Designing a nanobody against a bacterial MarR family transcriptional regulator

Target, the MarR family regulator: MTEPLSKRRLKLWIRLLRVTRLAEGDLREFLRVAHQSTLPRFDVMAALHRAGEALTMSELSHQLLVSNGNTTTVVDRLEKDGMVVRTPSVSDRRIVHVAFTAAGRRHFERQAADHEARVNELFARVSAADLDLLDGLLQRMTPASTTPPSTAPASTTPASTTRTTAHDIDG

Starting nanobody, numbered sequentially along its chain: QVQLQESGGGLVQAGGSLRLSCAASGNIISSYRIGWYRQAPGKEREFVAAIGFNGRTKYADSVKGRFTISRDNAKNTVYLQMNSLKPEDTAVYYCASVSLGYWGQGTQVTVSS

Co-folded model of the target and the binder:
Amino acid sequence: MTEPLSKRRLKLWIRLLRVTRLAEGDLREFLRVAHQSTLPRFDVMAALHRAGEALTMSELSHQLLVSNGNTTTVVDRLEKDGMVVRTPSVSDRRIVHVAFTAAGRRHFERQAADHEARVNELFARVSAADLDLLDGLLQRMTPASTTPPSTAPASTTPASTTRTTAHDIDG
Amino acid sequence: QVQLQESGGGLVQAGGSLRLSCAASGNIISSYRIGWYRQAPGKEREFVAAIGFNGRTKYADSVKGRFTISRDNAKNTVYLQMNSLKPEDTAVYYCASVSLGYWGQGTQVTVSS
Repeated sequence: MTEPLSKRRLKLWIRLLRVTRLAEGDLREFLRVAHQSTLPRFDVMAALHRAGEALTMSELSHQLLVSNGNTTTVVDRLEKDGMVVRTPSVSDRRIVHVAFTAAGRRHFERQAADHEARVNELFARVSAADLDLLDGLLQRMTPASTTPPSTAPASTTPASTTRTTAHDIDG
Repeated sequence: QVQLQESGGGLVQAGGSLRLSCAASGNIISSYRIGWYRQAPGKEREFVAAIGFNGRTKYADSVKGRFTISRDNAKNTVYLQMNSLKPEDTAVYYCASVSLGYWGQGTQVTVSS
């Protein structure tokens, strides 16, 4: 007897939740043990690194879809630890940009390399052919939007906060 | 105080090549995106190319495949390699950090027929 599609889709949702929570839990423990760090700290630094540029506090908040920690509190701690610096905009001092320090960038790049290796281990049973199939299926399940970062969880961050021209400079 | 200084402009024949350099004070290319912009006489300034500290690049459609932006962190310098130059590439070229609001003084590139 074949289950209704509605129940099969509900089971898909539950399986996606389990995989996401397993991977996130592994990442949280990995950060804690190997780097004395947390997921919100990692997410702020990952957003800066993906952008390749300083971000405003508003831009950071919009790009932190993996964790919903208090962005201001996390940035305060990162600045106190020497990982980032806040700089008022020359043109509008009410706008504050958050940028890596050299030490913060190097520190994050080590974390990112270790994280990639850990994710590779976590999904070692997923072949290249499986990845191609899964990417296609996940794209069908995602609303039309800007391309998400390839290493990010399923959350999509729109590029609307930095759009200026028809060119892809801000995307 | 951050300063950006362009160099490498000049006169070149169509089809030729030229490499622009943008030297930055204050070690900013390791933390900020640096872009190249150009302004031809009687036209508005337009985006050419940009490179983030992560190496991610963007190009204007008019220069894709002909121009290559790169960076050298040890020299705190961003380069724009311009190949297959055309007369319409004639302009003053500026490097900038738009997020910081800093612009260089510009370097003239002239492409003759």

All structures and binding outcomes here are computer predictions, not laboratory measurements.

Candidate 1. If we introduce Y32F/N54F, does binding go down? Prediction: yes, it drops sharply. In the starting binder, Tyr32 of CDR1 rests against target Ala54 and Ala99, while Asn54 of CDR2 hydrogen-bonds to the target backbone at His49 and Arg50. Phenylalanine keeps the ring at position 32 but cannot supply those bonds at 54, which may explain why no reliable pose emerges. The starting sequence remains the working design.

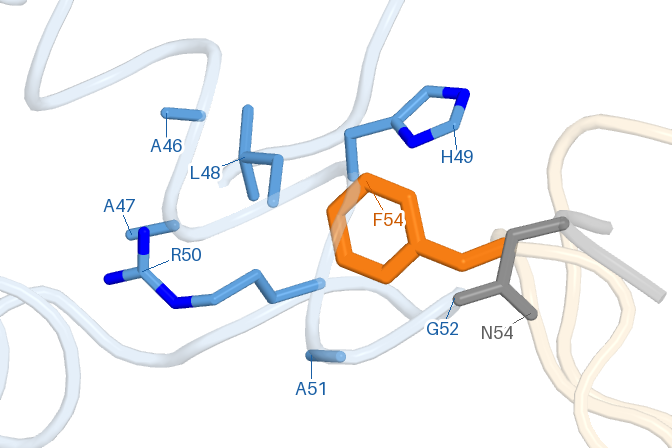
N54F overlaid on the earlier pose near target His49, Arg50 and Gly52, with the old side chain gray, the new one orange and target residues blue. Here and below, any dashes link polar atoms that lie close in one sampled model; the text counts only contacts that most of the models share.

Candidate 2. Does S99G/L100F outperform the working design? Prediction: no, it underperforms badly. In the binder's CDR3, Ser99 hydrogen-bonds to target Glu53 and touches target His97, while Leu100 grazes target Val90. The candidate cannot be placed with confidence. Glycine removes the hydroxyl and may loosen the loop, and the larger phenylalanine may fit poorly.

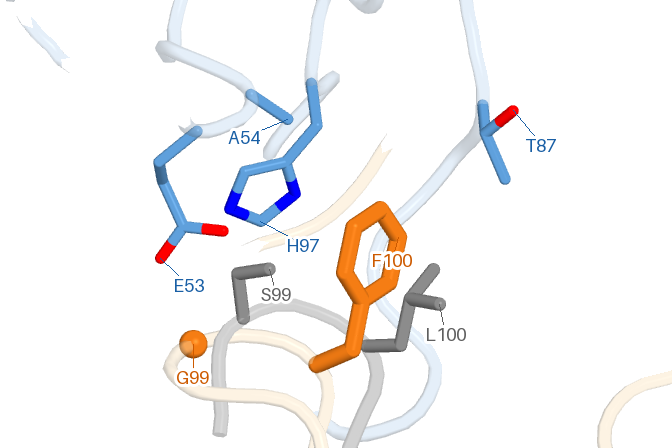
S99G/L100F overlaid on the earlier pose near target Glu53, Thr87 and His97.

Candidate 3. What would you expect from F53Q/N54E? Prediction: much weaker binding, likely. Binder Phe53 nestles among target His49, Gly52, Glu53, Phe100 and Arg105. Glutamine gives up that broad aromatic surface, and glutamate at 54 cannot donate hydrogen bonds to backbone carbonyls. Either loss could account for the lack of a dependable pose.

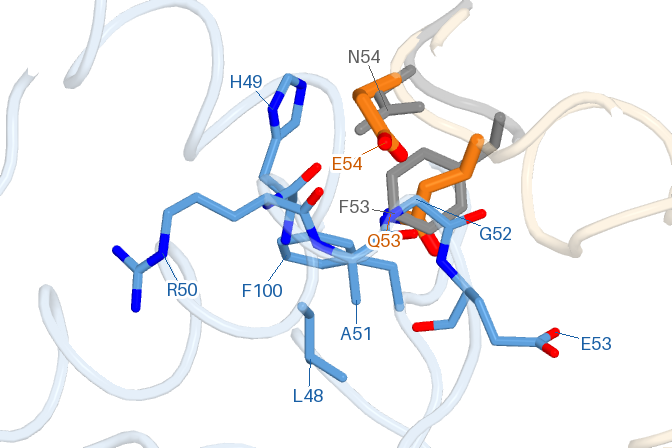
F53Q/N54E overlaid on the earlier pose near target His49, Arg50 and Phe100.

Candidate 4. Does R33Y/R56Y do anything to binding? Prediction: yes, it weakens it greatly. Binder Arg33 hydrogen-bonds to the backbone of target Ala51 and lies against target Glu53, whereas binder Arg56 only brushes target Arg50. The pose becomes uncertain, perhaps because a rigid, neutral ring suits the acidic Glu53 less than a flexible, positive chain.

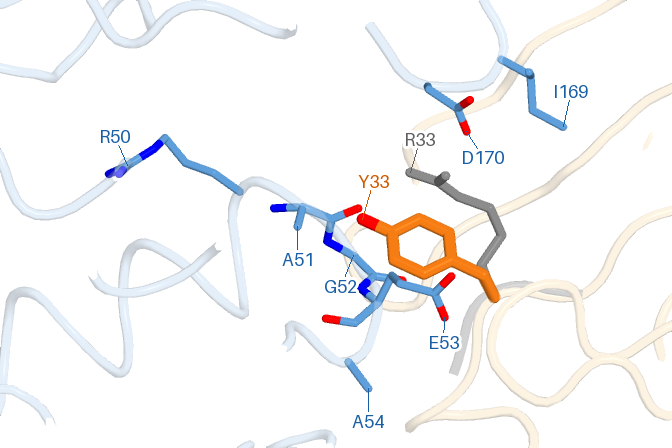
R33Y overlaid on the earlier pose near target Ala51, Glu53 and Asp170.

Candidate 5. With S31L/S99D, does binding go down? Prediction: yes, steeply. Leucine lacks the hydroxyl with which binder Ser31 bonds to the backbone of target Phe100, and aspartate at 99 would bring negative charge beside target Glu53. Both may contribute, though no trustworthy pose is available to show it.

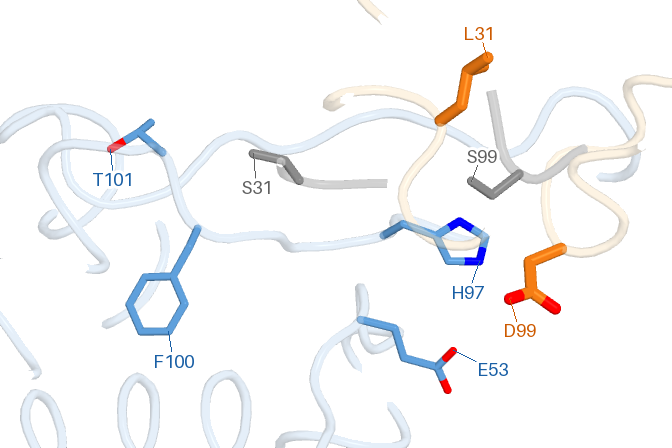
S31L/S99D with target Glu53, His97 and Phe100.

Candidate 6. Does Y32L/R56M bind better than the working design? Prediction: yes, it outperforms it. Binder Leu32 only skims target Gly52 and Ala54, and binder Met56 stays marginal at target Arg50. The pose shifts, however, bringing binder Ile28, Ser31 and Leu100 against target Thr87, Phe100 and His97 respectively, while binder Arg33 loses its bond to target Ala51. The smaller residue at 32 may allow this reseating, but neither replacement is tested alone. Both enter the working design.

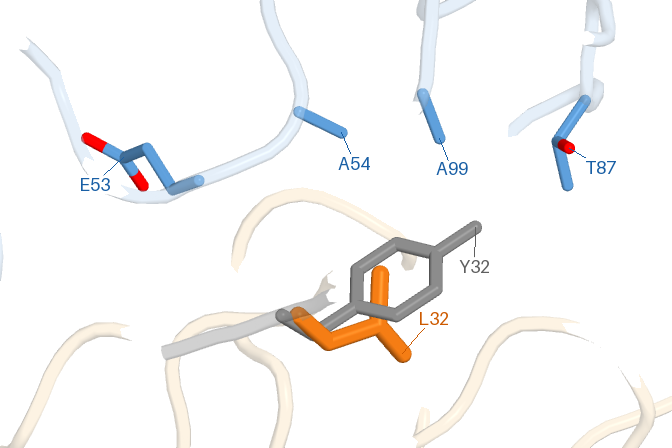
Y32L with target Ala54, Thr87 and Ala99.

Candidate 7. What should we expect if L32Y/R33A is applied? Prediction: far weaker binding, probably. Tyrosine restores bulk at binder position 32, and alanine removes most of the arginine that lies against target Glu53. No convincing pose remains. Since the starting binder docks with Tyr32, losing Arg33 is the likelier cause.

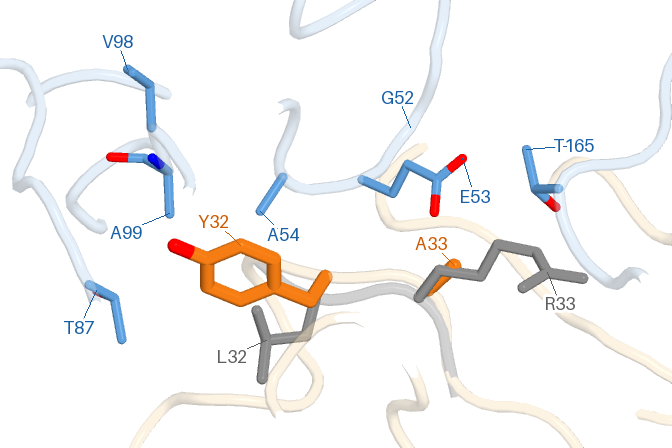
L32Y/R33A overlaid on the earlier pose near target Glu53, Ala54 and Ala99.

Candidate 8. Does I28M/R33N affect binding at all? Prediction: yes, it weakens it severely. Binder Ile28 meets target Thr87, and binder Arg33 meets target Glu53. Methionine is hydrophobic but floppier than isoleucine, while asparagine lacks arginine's reach and charge. Either change might be what leaves the placement unresolved.

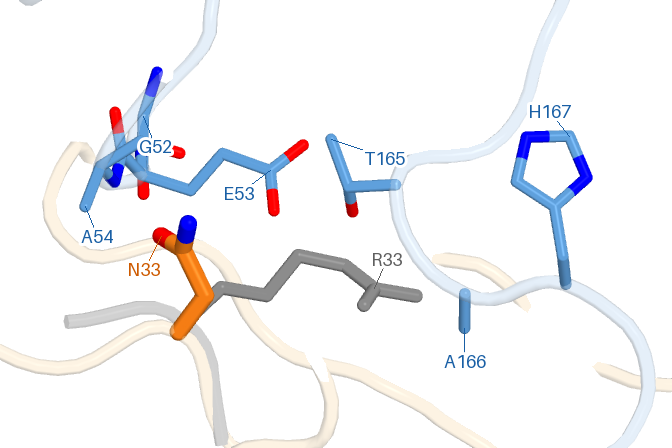
R33N overlaid on the earlier pose near target Gly52, Glu53 and Ala54.

Candidate 9. If we make K58R/L100M, does binding fall? Prediction: yes, a long way. Binder position 58 has no stable contact with either side chain. Binder Leu100 touches target Thr87 and His97 and uses its backbone to bond with target Ser89 and Val90, but methionine keeps only the Thr87 contact. In the shifted pose, binder Ser99 gains a backbone bond to target His97, while binder Ile28 and Tyr102 lose their packing. Leucine's branched shape may help seat CDR3.

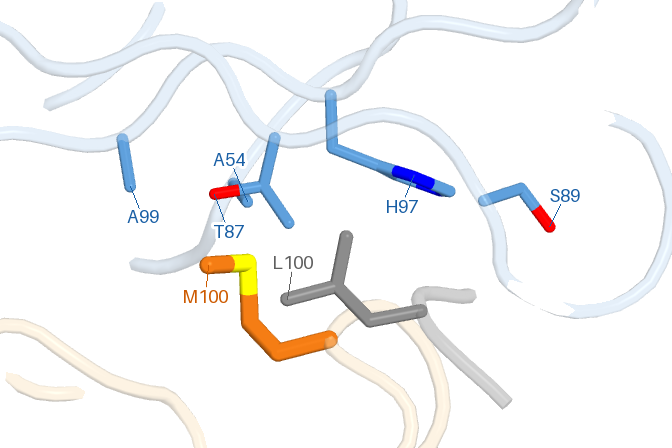
L100M with target Thr87, Ser89 and His97.

Candidate 10. Does R33H/F53H outperform the working design? Prediction: no, it falls far short. Histidine is shorter than binder Arg33 and usually neutral, so it is probably a poorer partner for target Glu53. It is also more polar than binder Phe53, and the absence of a credible pose may reflect either mismatch.

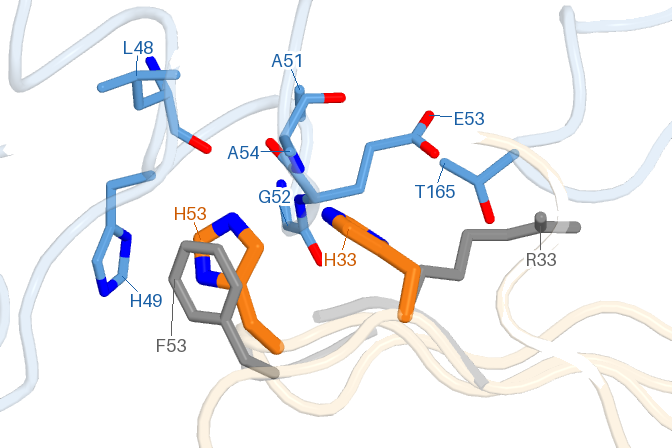
R33H/F53H overlaid on the earlier pose near target His49, Gly52 and Glu53.

Candidate 11. What would you expect of S30I/Y102P? Prediction: much weaker binding, likely. Binder Ser30 sits at the fringe of target Ala102 and Arg105, and binder Tyr102 leans on target Val90. Isoleucine adds greasy bulk near a charge, while proline removes the aromatic ring and may distort CDR3. With the pose uncertain, these reasons remain tentative.

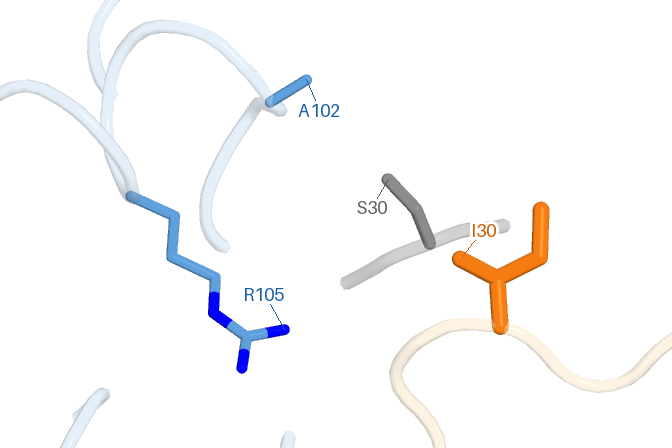
S30I with target Ala102 and Arg105.

Candidate 12. Does R33L/F53N change binding? Prediction: yes, it weakens it greatly. Binder Arg33 and Phe53 both contact target Glu53. Leucine offers no positive charge and asparagine no aromatic face, so the binder plausibly loses its hold on that target loop. It finds no clear pose.

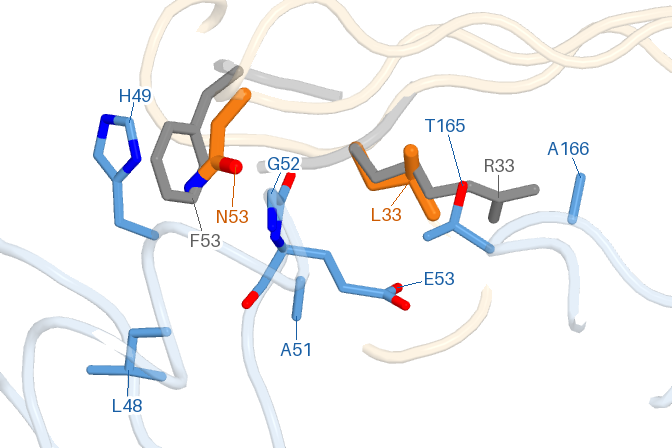
R33L/F53N overlaid on the earlier pose near target His49, Gly52 and Glu53.

Candidate 13. If we introduce L32F/Y102S, does binding go down? Prediction: yes, it drops. Binder Phe32 regains packing against target Ala54 and Ala99, but binder Ser102 loses touch with target Val90. As the pose moves, binder Ile28 leaves target Thr87, and binder Leu100 loses its packing with target His97 and backbone bond with target Val90. This partly reverses candidate 6, suggesting that a ring at 32 costs contacts elsewhere, although Y102S could also be responsible.

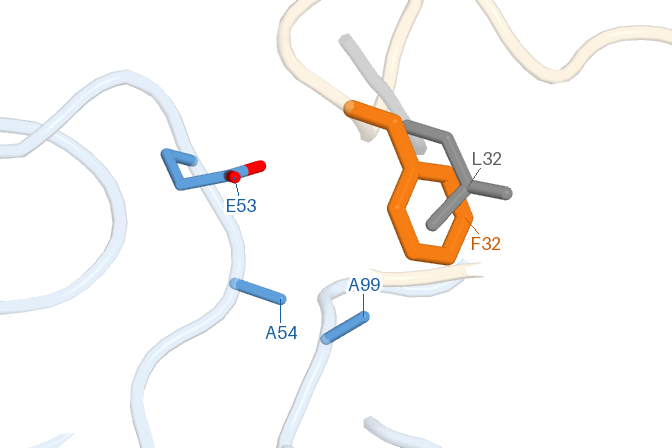
L32F with target Glu53, Ala54 and Ala99.

Candidate 14. Does R33Y/F53S beat the working design? Prediction: no, it does far worse. Serine is probably too small to fill the place of binder Phe53 among target His49, Phe100 and Arg105, and tyrosine removes the positive charge beside target Glu53. The binder has no well-defined placement.

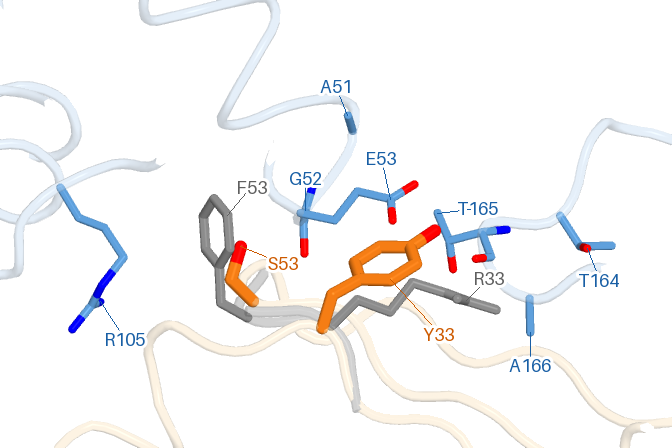
R33Y/F53S overlaid on the earlier pose near target Gly52, Glu53 and Arg105.

Candidate 15. What should we expect from V98R/S99R? Prediction: stronger binding, probably. Binder Val98 hardly reaches target Asp170, whereas Arg98 hydrogen-bonds to the target backbone at Ile169 and Asp170. Binder Arg99 keeps serine's contact with target His97 and adds salt bridges to target Glu53 and Glu59. It also touches target Ile169 and hydrogen-bonds to target His97 and the Ala54 backbone. Long, positive hydrogen-bond donors appear to suit this acidic region, and both replacements join the working design.

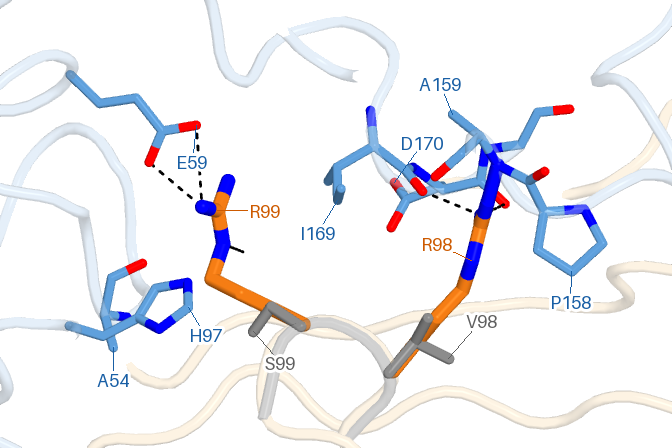
V98R/S99R near target Glu59, His97, Ile169 and Asp170, with the old binder overlaid on the new pose.

Candidate 16. Does S30L/R98L do anything to binding? Prediction: yes, it weakens it sharply. Binder Leu30 gains a bond from its backbone to target Arg105, which serine only grazed. Binder Leu98 touches target Ile169 but cannot reproduce arginine's hydrogen bonds there or at target Asp170. That loss is a plausible cause, though S30L may contribute.

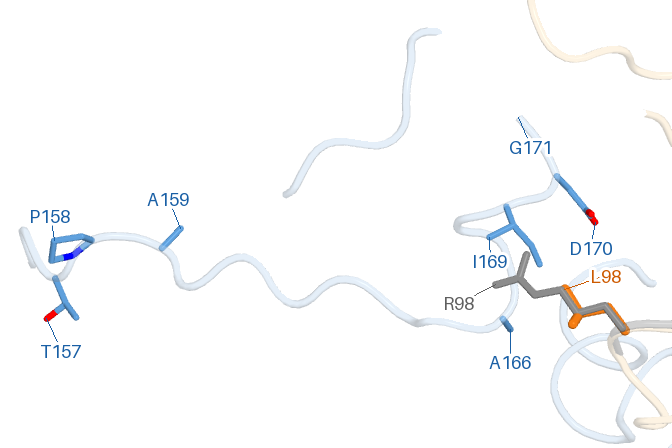
R98L with target Ile169 and Asp170.

Candidate 17. With F53Y/L100G, does binding fall? Prediction: yes, steeply. Binder Tyr53 keeps phenylalanine's contacts and adds a bond to the backbone of target Leu48. Binder Gly100, however, loses leucine's hold on target Ser89, Val90 and His97. The pose shifts: binder Ile28 and Tyr102 lose their packing, binder Tyr37 meets target Ala166, and the salt bridge to target Glu53 passes from binder Arg99 to Arg98. A loosened CDR3 seems the likelier problem.

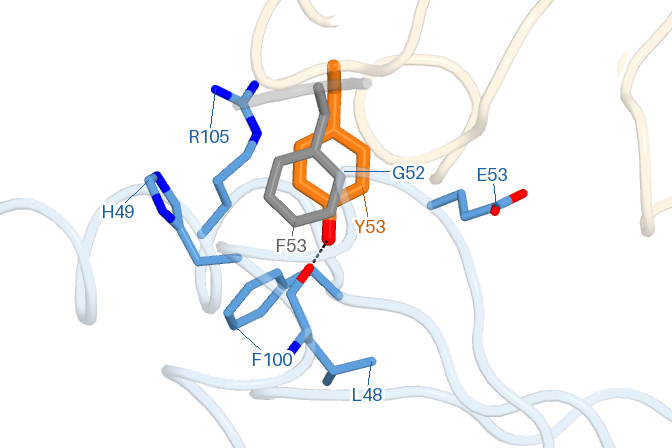
F53Y with target Leu48, His49, Phe100 and Arg105.

Candidate 18. Does G52R/L100D outperform the working design? Prediction: no, it underperforms by a wide margin. Binder Gly52 scarcely meets the target's own Gly52, while arginine presses against it, bonds to the backbone of target Ala51 and forms a salt bridge with target Glu53. Yet binder Asp100 only brushes target Val90 and His97, and binder Ile28, Phe47 and Tyr102 lose packing as the pose moves. The new polar contacts apparently cannot offset losing leucine, or may themselves displace the binder.

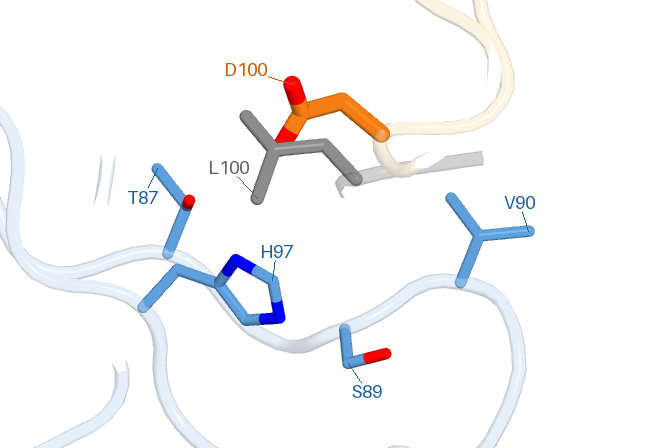
L100D with target Ser89, Val90 and His97.

The best design overall carries Y32L/R56M/V98R/S99R and is predicted to bind better than the start, with moderate confidence in its interface.

Final sequence: QVQLQESGGGLVQAGGSLRLSCAASGNIISSLRIGWYRQAPGKEREFVAAIGFNGMTKYADSVKGRFTISRDNAKNTVYLQMNSLKPEDTAVYYCASRRLGYWGQGTQVTVSS

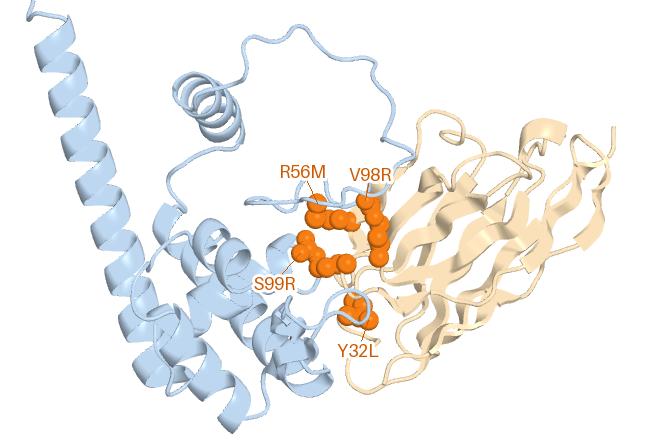
The final complex, with the target pale blue, the binder pale orange and side chains that differ from the start as orange spheres.

The predictions favor a binder that holds the target's His49 to Glu53 stretch with an aromatic Phe53, a hydrogen-bonding Asn54 and a long, positive Arg33, which in the final model also pairs with target Asp170. In CDR3 they favor arginines at 98 and 99 facing the region of target Glu53, Glu59 and Asp170, with a branched, hydrophobic Leu100 and an aromatic Tyr102 near target His97 and Val90. In CDR1 they favor Ile28 for packing, Ser31 for its hydroxyl and leucine over a ring at 32.

Because replacements come in pairs, each position's role is an inference. Still, the predictions argue against replacing binder Arg33 or Leu100, putting small or polar residues such as serine or glutamine at 53, adding acidic side chains at 54, 99 or 100, and gaining a local contact at the cost of packing across the rest of the interface.